# Side-chain changes in a nanobody against RNA polymerase subunit epsilon

The starting design was a nanobody (VHH) modelled against DNA-directed RNA polymerase subunit epsilon from Pediococcus.

Target sequence: MIFKVLFQTAAESTPKRETTESIYLEAPTKEDAIQLVEDNTDYNIEFVEPLEGKSLEYEQQSVNYKLTKF

Starting nanobody: EVQVVESGGGLVQPGGSLRLSCAASGFEFNSYDLSVAWYRQAPGNQHERVAIIFSEGGTLYRDSVKGRFTISRDNAKNTGYLQMNSLKSEDTAVYYCATILAPHGELSQLTDYWGQGTQVTVSS

Predicted structure:
């Protein structure tokens, strides 16, 4: 399953929508996606959402769409 | 009208405890996939995230509060909580609650609702 993970890059940064970043990753569950990010990054996760169907297609239209592997 | 209101702050001695509440109105937690987060800001400092709880119940904590603070939520009451134990002077700050949600079917747009903050003062 594909997840979109929205985050800030530093634990002490001001939470702003214009500085929010996202990655896409494959994991069996939302909990596993969270754990993968926590184990491999210092990102400050704000939101995790599963992507499938039309939502996945919409995100894949971005020129910057890339599946992150750890 | 959507509102988020924090409560439960106050003056406490080092080693004491406080429980903060984050009450939301104008929407229901059960209608969204949302996160509840607590941030704090001391004068002259940046905001920092203290804890976050996700819709499925998973939690993350800032290292400096891990083991002392517990975030929780009661979706039926549209309320988030932060239990703060073993308080230290460096925990003195205004604490803000944020609800972070995506409108249903609008995955590219996050909406934040923030409260105005509640003061926590840890002093001898």
């Amino acid at each position: 399953m594909i997840f979109k993970v929205l985050f800030q890059t530093a634990a002490e940064s001001t939470p702003k929508r214009e500085t929010t970043e996202s990655i896409y990753l494959e994991a069996p569950t939302k909990e596993d996606a969270i754990q993968l990010v926590e184990d491999n990054t210092d990102y400050n996760i704000e939101f995790v959402e599963p992507l499938e169907g039309k939502s996945l297609e919409y995100e894949q239209q971005s020129v910057n769409y890339k599946l992150t592997k750890f | 009208e959507v509102q988020v209101v924090e409560s439960g702050g106050g003056l406490v001695q080092p080693g004491g405890s406080l429980r903060l509440s984050c009450a939301a109105s104008g929407f229901e937690f059960n209608s969204y996939d949302l996160s509840v987060a607590w941030y704090r800001q001391a004068p002259g400092n940046q905001h920092e995230r203290v804890a976050i709880i996700f819709s499925e119940g998973g939690t993350l904590y800032r290292d400096s509060v891990k083991g002392r603070f517990t975030i929780s939520r009661d979706n039926a009451k549209n309320t988030g909580y932060l239990q703060m134990n073993s308080l230290k002077s460096e925990d003195t700050a205004v604490y803000y609650c944020a609800t972070i949600l995506a409108p249903h079917g609008e995955l590219s747009q996050l909406t934040d609702y923030w409260g105005q903050g509640t003061q926590v003062t840890v002093s001898s």

Numbering is sequential along each chain and follows no antibody scheme. Residues belong to the nanobody unless marked as the target's.

The nanobody lay across a target strand, with Ser35 and Arg49 hydrogen-bonding to the backbone of target Glu46 and Ile45, respectively. CDR2 reached the helical target residues Lys30, Ile34 and Glu38, while CDR3 covered target Arg17, Phe47 and Glu49. Framework residues Tyr39 and Trp114 rested against Pro15 in a target loop.

All structures and binding effects here are computed estimates, presumably sensible but never measured. Each mutant was built on and compared with the baseline, the best design up to that point.

## p.Leu34Met and p.Ser108Met

Leu34 in CDR1 grazed target Phe47, and Ser108 in CDR3 had no lasting partner. With methionine at both positions, the nanobody was predicted to bind about as well as before, so the baseline stood. Met34 remained peripheral, whereas Met108 lay against target Lys4, Leu6, Phe47 and Glu49. Leu107 traded target Glu49 for Tyr58, so the added packing may partly have displaced existing packing.

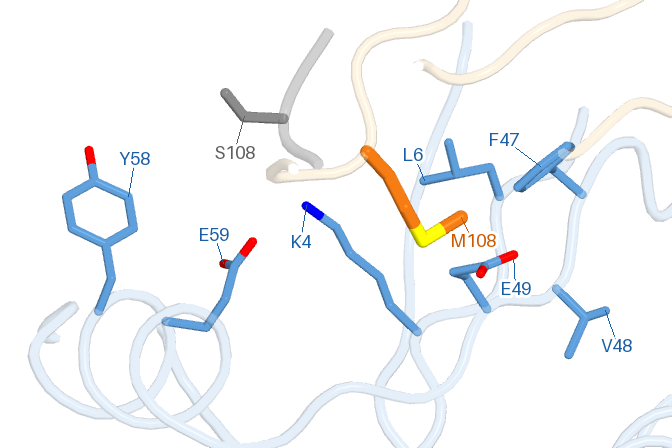
The p.Ser108Met change near target Lys4, Leu6, Phe47 and Glu49, with the old side chain gray, the new one orange and target residues blue. In every panel, a dashed line is a polar contact in that particular model; a bond that most other predictions lack is treated as absent in the text.

## p.Leu110Ile and p.Asp112His

In CDR3, Leu110 touched target Arg17 and Phe47, and Asp112 formed a salt bridge with that arginine. The computed verdict on the pair was strongly beneficial, and this mutant became the baseline.

Ile110 added target Thr20 to its contacts. His112 gave up the salt bridge, settled against target Pro15, Lys16 and Glu46, and hydrogen-bonded to the glutamate. Trp114 also gained a hydrogen bond to the backbone of target Pro15. A closer fit between the target's loop and strand probably helped, though this mutant could not divide the credit.

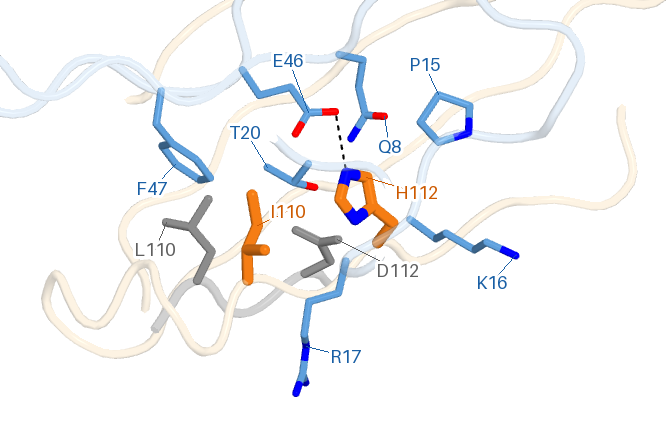
The p.Leu110Ile and p.Asp112His changes among target Pro15, Lys16, Arg17, Thr20, Glu46 and Phe47.

## p.Asp33Ile and p.Glu56Asp

Asp33 in CDR1 rested on target Phe47, while Glu56 in CDR2 both packed and paired its charge with target Lys30. The double mutant lost predicted affinity and was set aside. Ile33 found no stable contact, and the shorter Asp56 kept the salt bridge without the packing. Ile110 also left target Arg17. Either change could have been responsible.

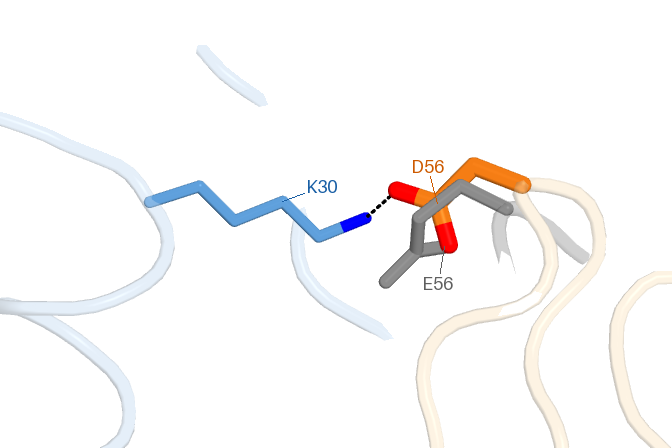
The p.Glu56Asp change beside target Lys30.

## p.Glu56Tyr and p.Leu60Asn

Glu56 paired with target Lys30, and Leu60, also in CDR2, covered target Ile34, Glu38 and Ile45. Relative to the baseline, these changes gave a roughly equivalent predicted binder, and neither was kept. Tyr56 lay against target Lys30 and Ile34, while Asn60 hydrogen-bonded to target Glu38. The new interactions may have offset those lost.

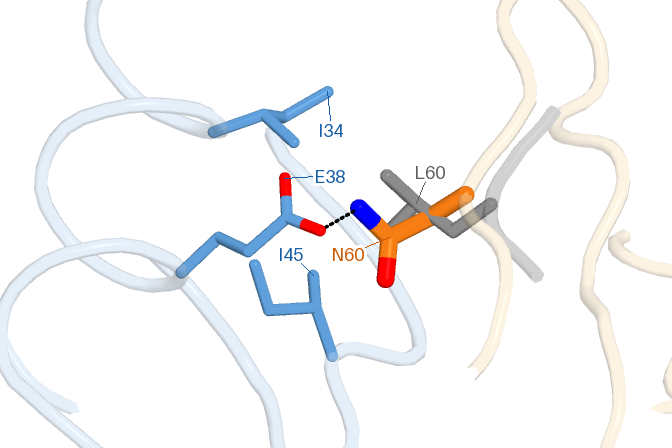
The p.Leu60Asn change near target Ile34, Glu38 and Ile45.

## p.Ile110Leu

Ile110 sat among target Arg17, Thr20 and Phe47. Restoring leucine decreased the modelled affinity, so isoleucine stayed. Leu110 touched target Leu6, Thr20 and Phe47 but no longer the arginine. Because these side chains are isomers, the difference probably lay in shape: isoleucine branches closer to the backbone, which may suit the space beside the target loop.

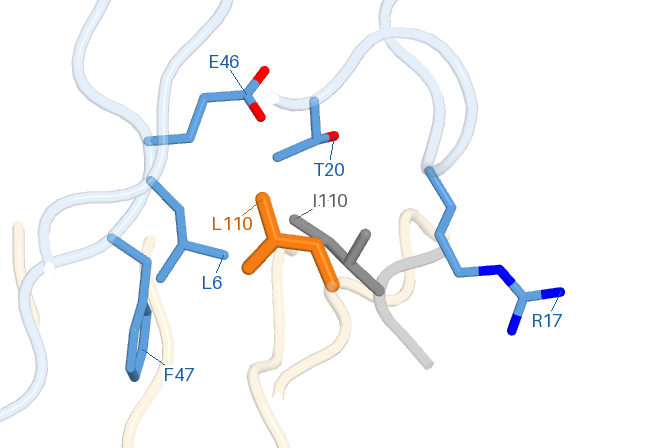
The p.Ile110Leu change among target Leu6, Arg17, Thr20 and Phe47.

## p.Asp33Ile and p.His112Asp

Asp33 touched target Phe47, and His112 met target Pro15, Lys16 and Glu46. This mutant was expected to be about as able to bind as the baseline, which was retained.

The pose shifted, and Ile33 had no regular partner. Asp112 touched target Arg17 and hydrogen-bonded to target Thr20, but sat near the like charge of target Glu46. Ser35 and Arg49 lost their bonds to the strand, while Tyr39 gained one to the backbone of target Asn44. The rearrangement may have compensated for losing histidine.

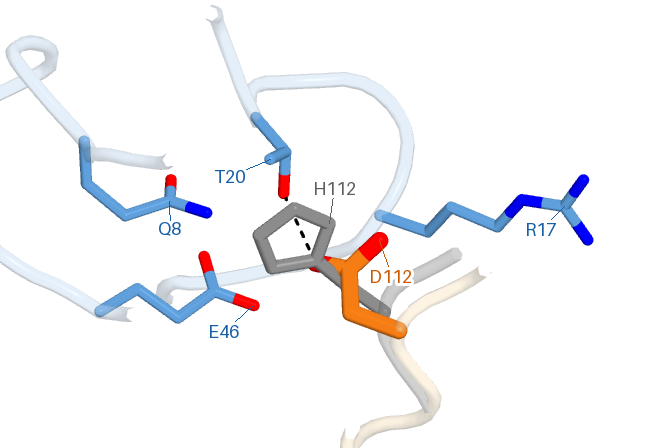
The p.His112Asp change near target Gln8, Arg17, Thr20 and Glu46, with the old binder laid onto the new pose.

## p.Ile110Gly

Ile110 linked Arg17 and Thr20 in the target loop with Phe47 on the target strand. The computed verdict on glycine was severely detrimental, and it was rejected. Gly110 only brushed target Arg17, and the nanobody moved. Removing the side chain probably emptied an important packing site and may also have loosened CDR3.

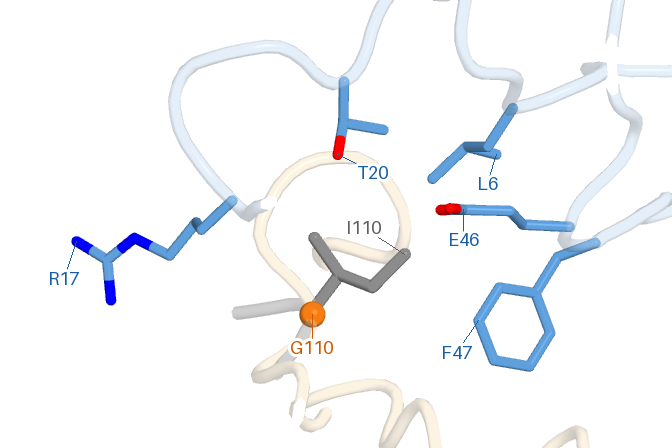
The p.Ile110Gly change beside target Arg17, Thr20 and Phe47.

## p.Leu101Ser

Leu101 in CDR3 made only glancing contact with target Phe47. The serine mutant lost affinity in the prediction and was dropped. Ser101 had no persistent contact, Phe54 parted from target Glu46, and Trp114 lost its hydrogen bond to target Pro15. So little direct contact hardly explains the loss; leucine may instead have supported the shape of CDR3.

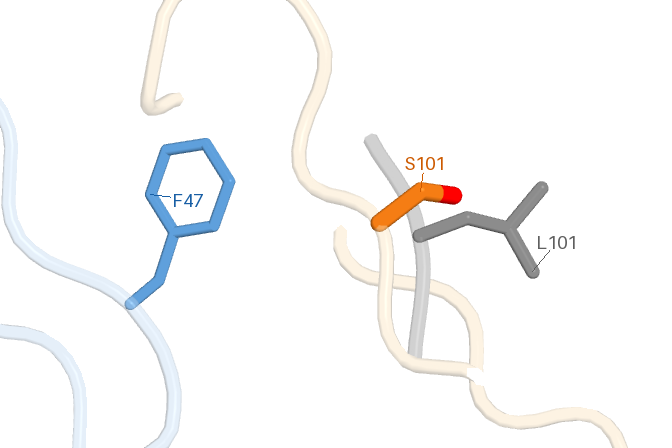
The p.Leu101Ser change near target Phe47.

## p.Gln109Asn and p.His112Asp

Gln109 in CDR3 skimmed target Arg17, while His112 lay against target Pro15 and Lys16 and bonded to target Glu46. Compared with the baseline, the pair made a much poorer predicted binder and was discarded.

Asn109 had no settled partner, and Asp112 scarcely reached target Arg17. Trp114 again lost its hydrogen bond. Losing the histidine contacts was a plausible cause, but Asp112 had been tolerated alongside Ile33 in a shifted pose, so it could not be blamed alone.

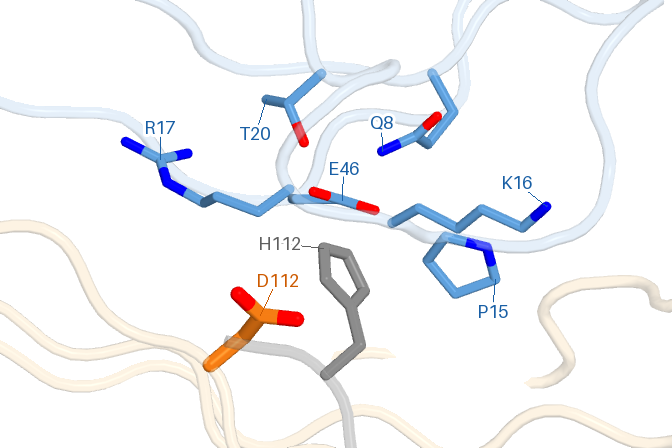
The p.His112Asp change among target Pro15, Lys16, Arg17 and Glu46.

## p.Ala102Leu

Ala102 in CDR3 just reached target Phe47. Introducing leucine increased the predicted affinity, and the change joined the baseline. Leu102 packed against target Phe47 and Glu49, while Thr111 and the backbone of Gln109 gained hydrogen bonds to target Arg17. The larger nonpolar side chain probably filled space beside the aromatic ring and steadied the rest of CDR3.

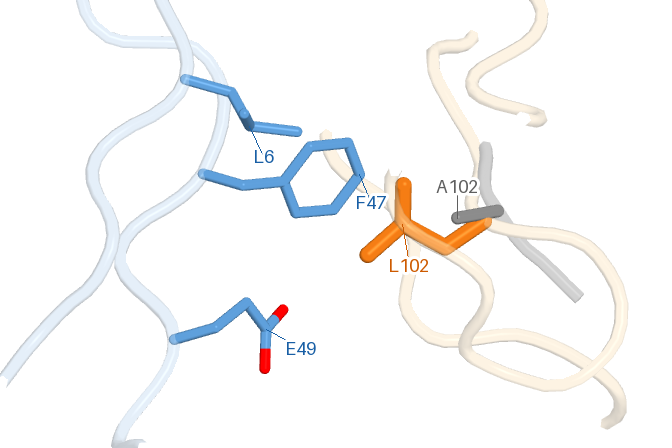
The p.Ala102Leu change beside target Leu6, Phe47 and Glu49.

## p.Leu107Phe

Leu107 in CDR3 lay over the target strand residues Lys4, Leu6 and Glu49. Phenylalanine was predicted to leave the nanobody better able to bind, and it was carried forward. Phe107 kept those partners and extended to target Leu51 and Glu59. Its broad ring likely covered more of a surface formed by leucines and the carbon stems of charged side chains.

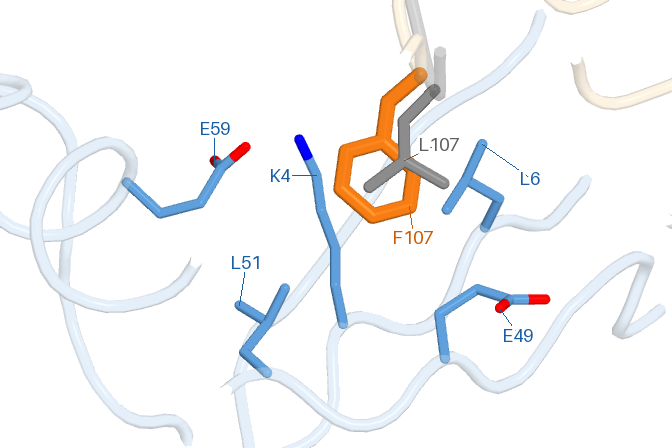
The p.Leu107Phe change among target Lys4, Leu6, Glu49, Leu51 and Glu59.

## p.Leu102Ala

Leu102 rested against target Phe47 and Glu49. The modelled verdict on returning to alanine was strongly detrimental, so leucine remained. Ala102 hardly met target Phe47, and Phe107 picked up that ring while losing target Lys4 and Leu51. This suggested that Leu102 both supplied its own packing and helped position Phe107.

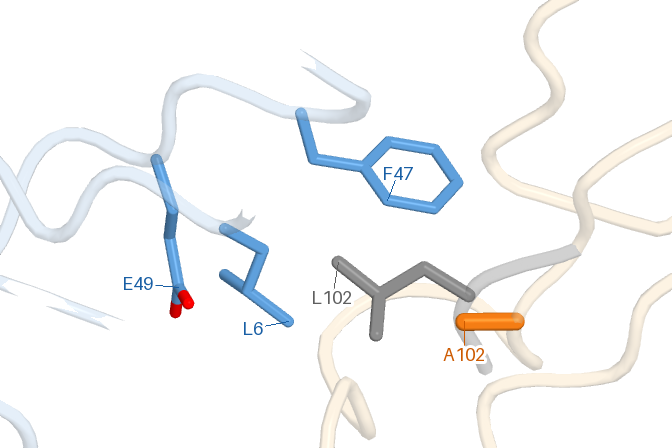
The p.Leu102Ala change beside target Leu6, Phe47 and Glu49.

## p.Ile100Arg

Ile100 in CDR3 contacted target Glu46 and Phe47. The arginine mutant suffered a large loss of computed affinity and was not kept. Arg100 formed a salt bridge with target Glu46, but both it and Ser35 were out of contact with target Phe47. The charge pair probably could not repay the lost packing and the cost of stripping water from a bulky charged group.

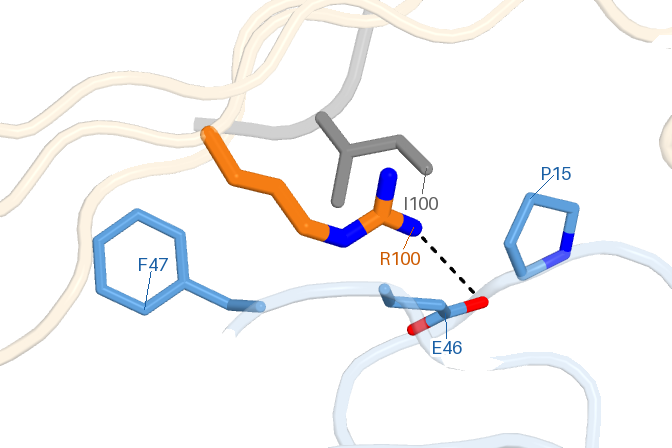
The p.Ile100Arg change near target Pro15, Glu46 and Phe47.

## p.Phe54Leu

Phe54 in CDR2 leaned on target Ile45 and Glu46. Against the baseline, leucine made a comparable binder in the prediction, and phenylalanine was retained. Leu54 held both contacts and added target Ile34, although Ile52 left target Glu46. An aromatic ring seemed unnecessary here when another sizeable hydrophobic side chain took its place.

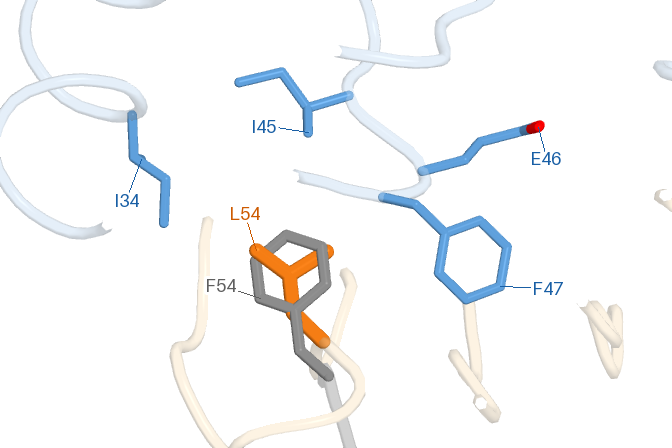
The p.Phe54Leu change near target Ile34, Ile45 and Glu46.

## p.Ile110Leu alongside Leu102 and Phe107

Ile110 still touched target Arg17, Thr20 and Phe47, and its backbone now hydrogen-bonded to the arginine. Introducing leucine into this baseline sharply decreased the expected affinity, so isoleucine stayed. Leu110 met target Leu6 and Phe47 but lost both loop partners and the hydrogen bond. New polar contacts elsewhere apparently did not compensate, again pointing to the importance of shape at this position.

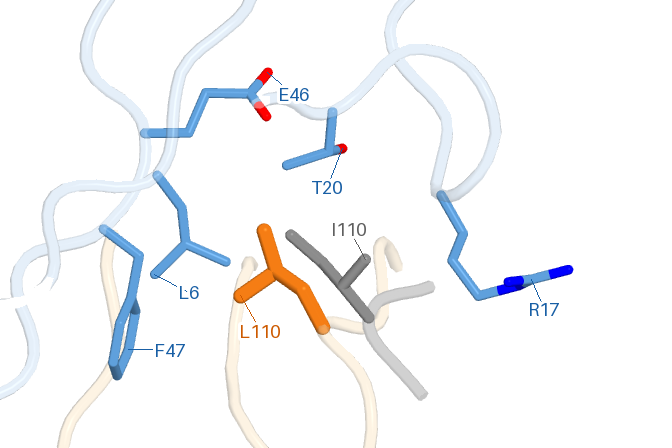
The p.Ile110Leu change among target Leu6, Arg17, Thr20 and Phe47.

## p.Asp33Ile and p.Phe54His

Asp33 touched target Phe47 near the like charge of target Glu49, and Phe54 covered target Ile45 and Glu46. The mutant was predicted to be far less able to bind and was rejected. It could not be placed reliably on the target, so no contacts could explain the result. A more polar residue at position 54 may have been costly, but neither change was tested alone.

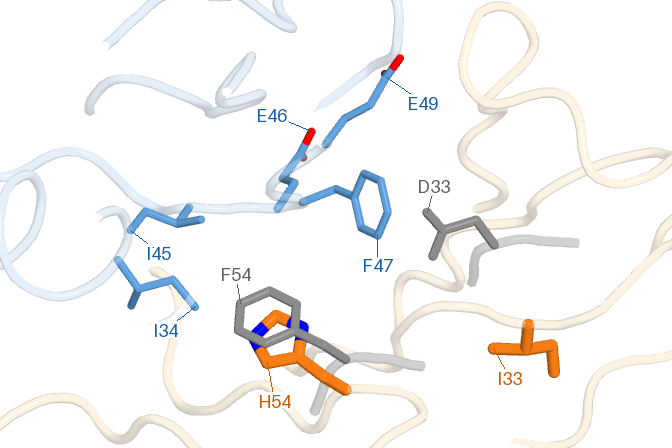
The p.Phe54His and p.Asp33Ile changes with target Ile34, Ile45, Glu46, Phe47 and Glu49.

## p.Leu102Ser

Leu102 spanned target Phe47 and Glu49. The computed verdict on serine was heavily detrimental, leaving the baseline unchanged. Ser102 reached only target Phe47, Phe107 lost target Leu6, and Ile110 and Thr111 lost their hydrogen bonds to target Arg17. Like alanine, serine seemed too small to support the surrounding contacts.

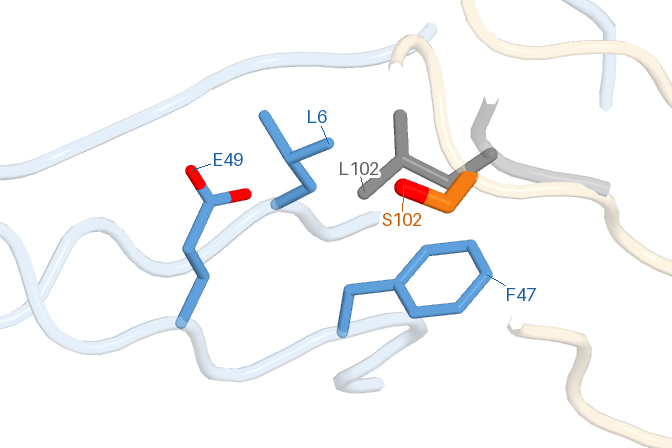
The p.Leu102Ser change beside target Leu6, Phe47 and Glu49.

## The design with p.Ala102Leu, p.Leu107Phe, p.Leu110Ile and p.Asp112His

The best design carried these four changes, all in CDR3. It was predicted to bind far better than the start, with a confidently modelled interface.

Final nanobody: EVQVVESGGGLVQPGGSLRLSCAASGFEFNSYDLSVAWYRQAPGNQHERVAIIFSEGGTLYRDSVKGRFTISRDNAKNTGYLQMNSLKSEDTAVYYCATILLPHGEFSQITHYWGQGTQVTVSS

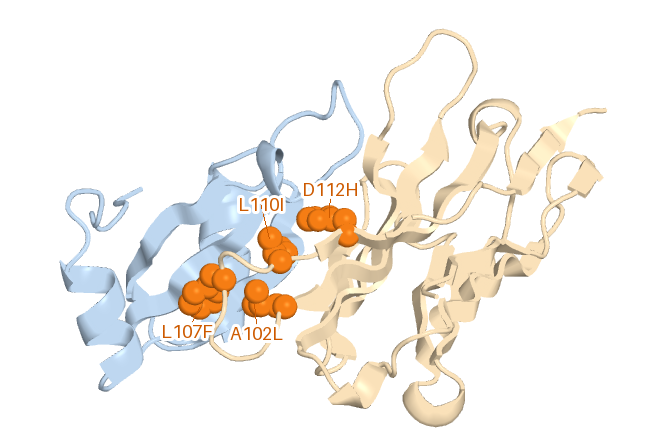
The whole final complex, with the target pale blue, the binder pale orange and the side chains that differ from the start as orange spheres.

## What this target wants from a binder

The predictions favored well-fitted hydrophobic side chains around target Phe47: isoleucine at nanobody position 100, leucine at 102 and isoleucine at 110, the last also reaching target Arg17 and Thr20. They preferred phenylalanine to leucine at 107, where the ring extended toward target Leu51 and Glu59. Histidine at 112 appeared to suit the site between target Pro15 and Glu46, although it was never compared as a single change.

Around this core, the favored design kept the hydrogen bonds from Ser35 and Arg49 to the target strand, from CDR3 to target Arg17, and from Trp114 to target Pro15. CDR2 seemed more permissive, accepting leucine at 54, or Tyr56 together with Asn60, without a predicted gain.

The predictions argued against small residues at 102, glycine or even leucine at 110, arginine at 100, serine at 101, and Ile33 combined with His54 or Asp56. They also disfavored Asn109 paired with Asp112. An extra contact or salt bridge did not by itself improve predicted binding; the favored changes added packing while preserving the hold on both the target strand and its neighboring loop.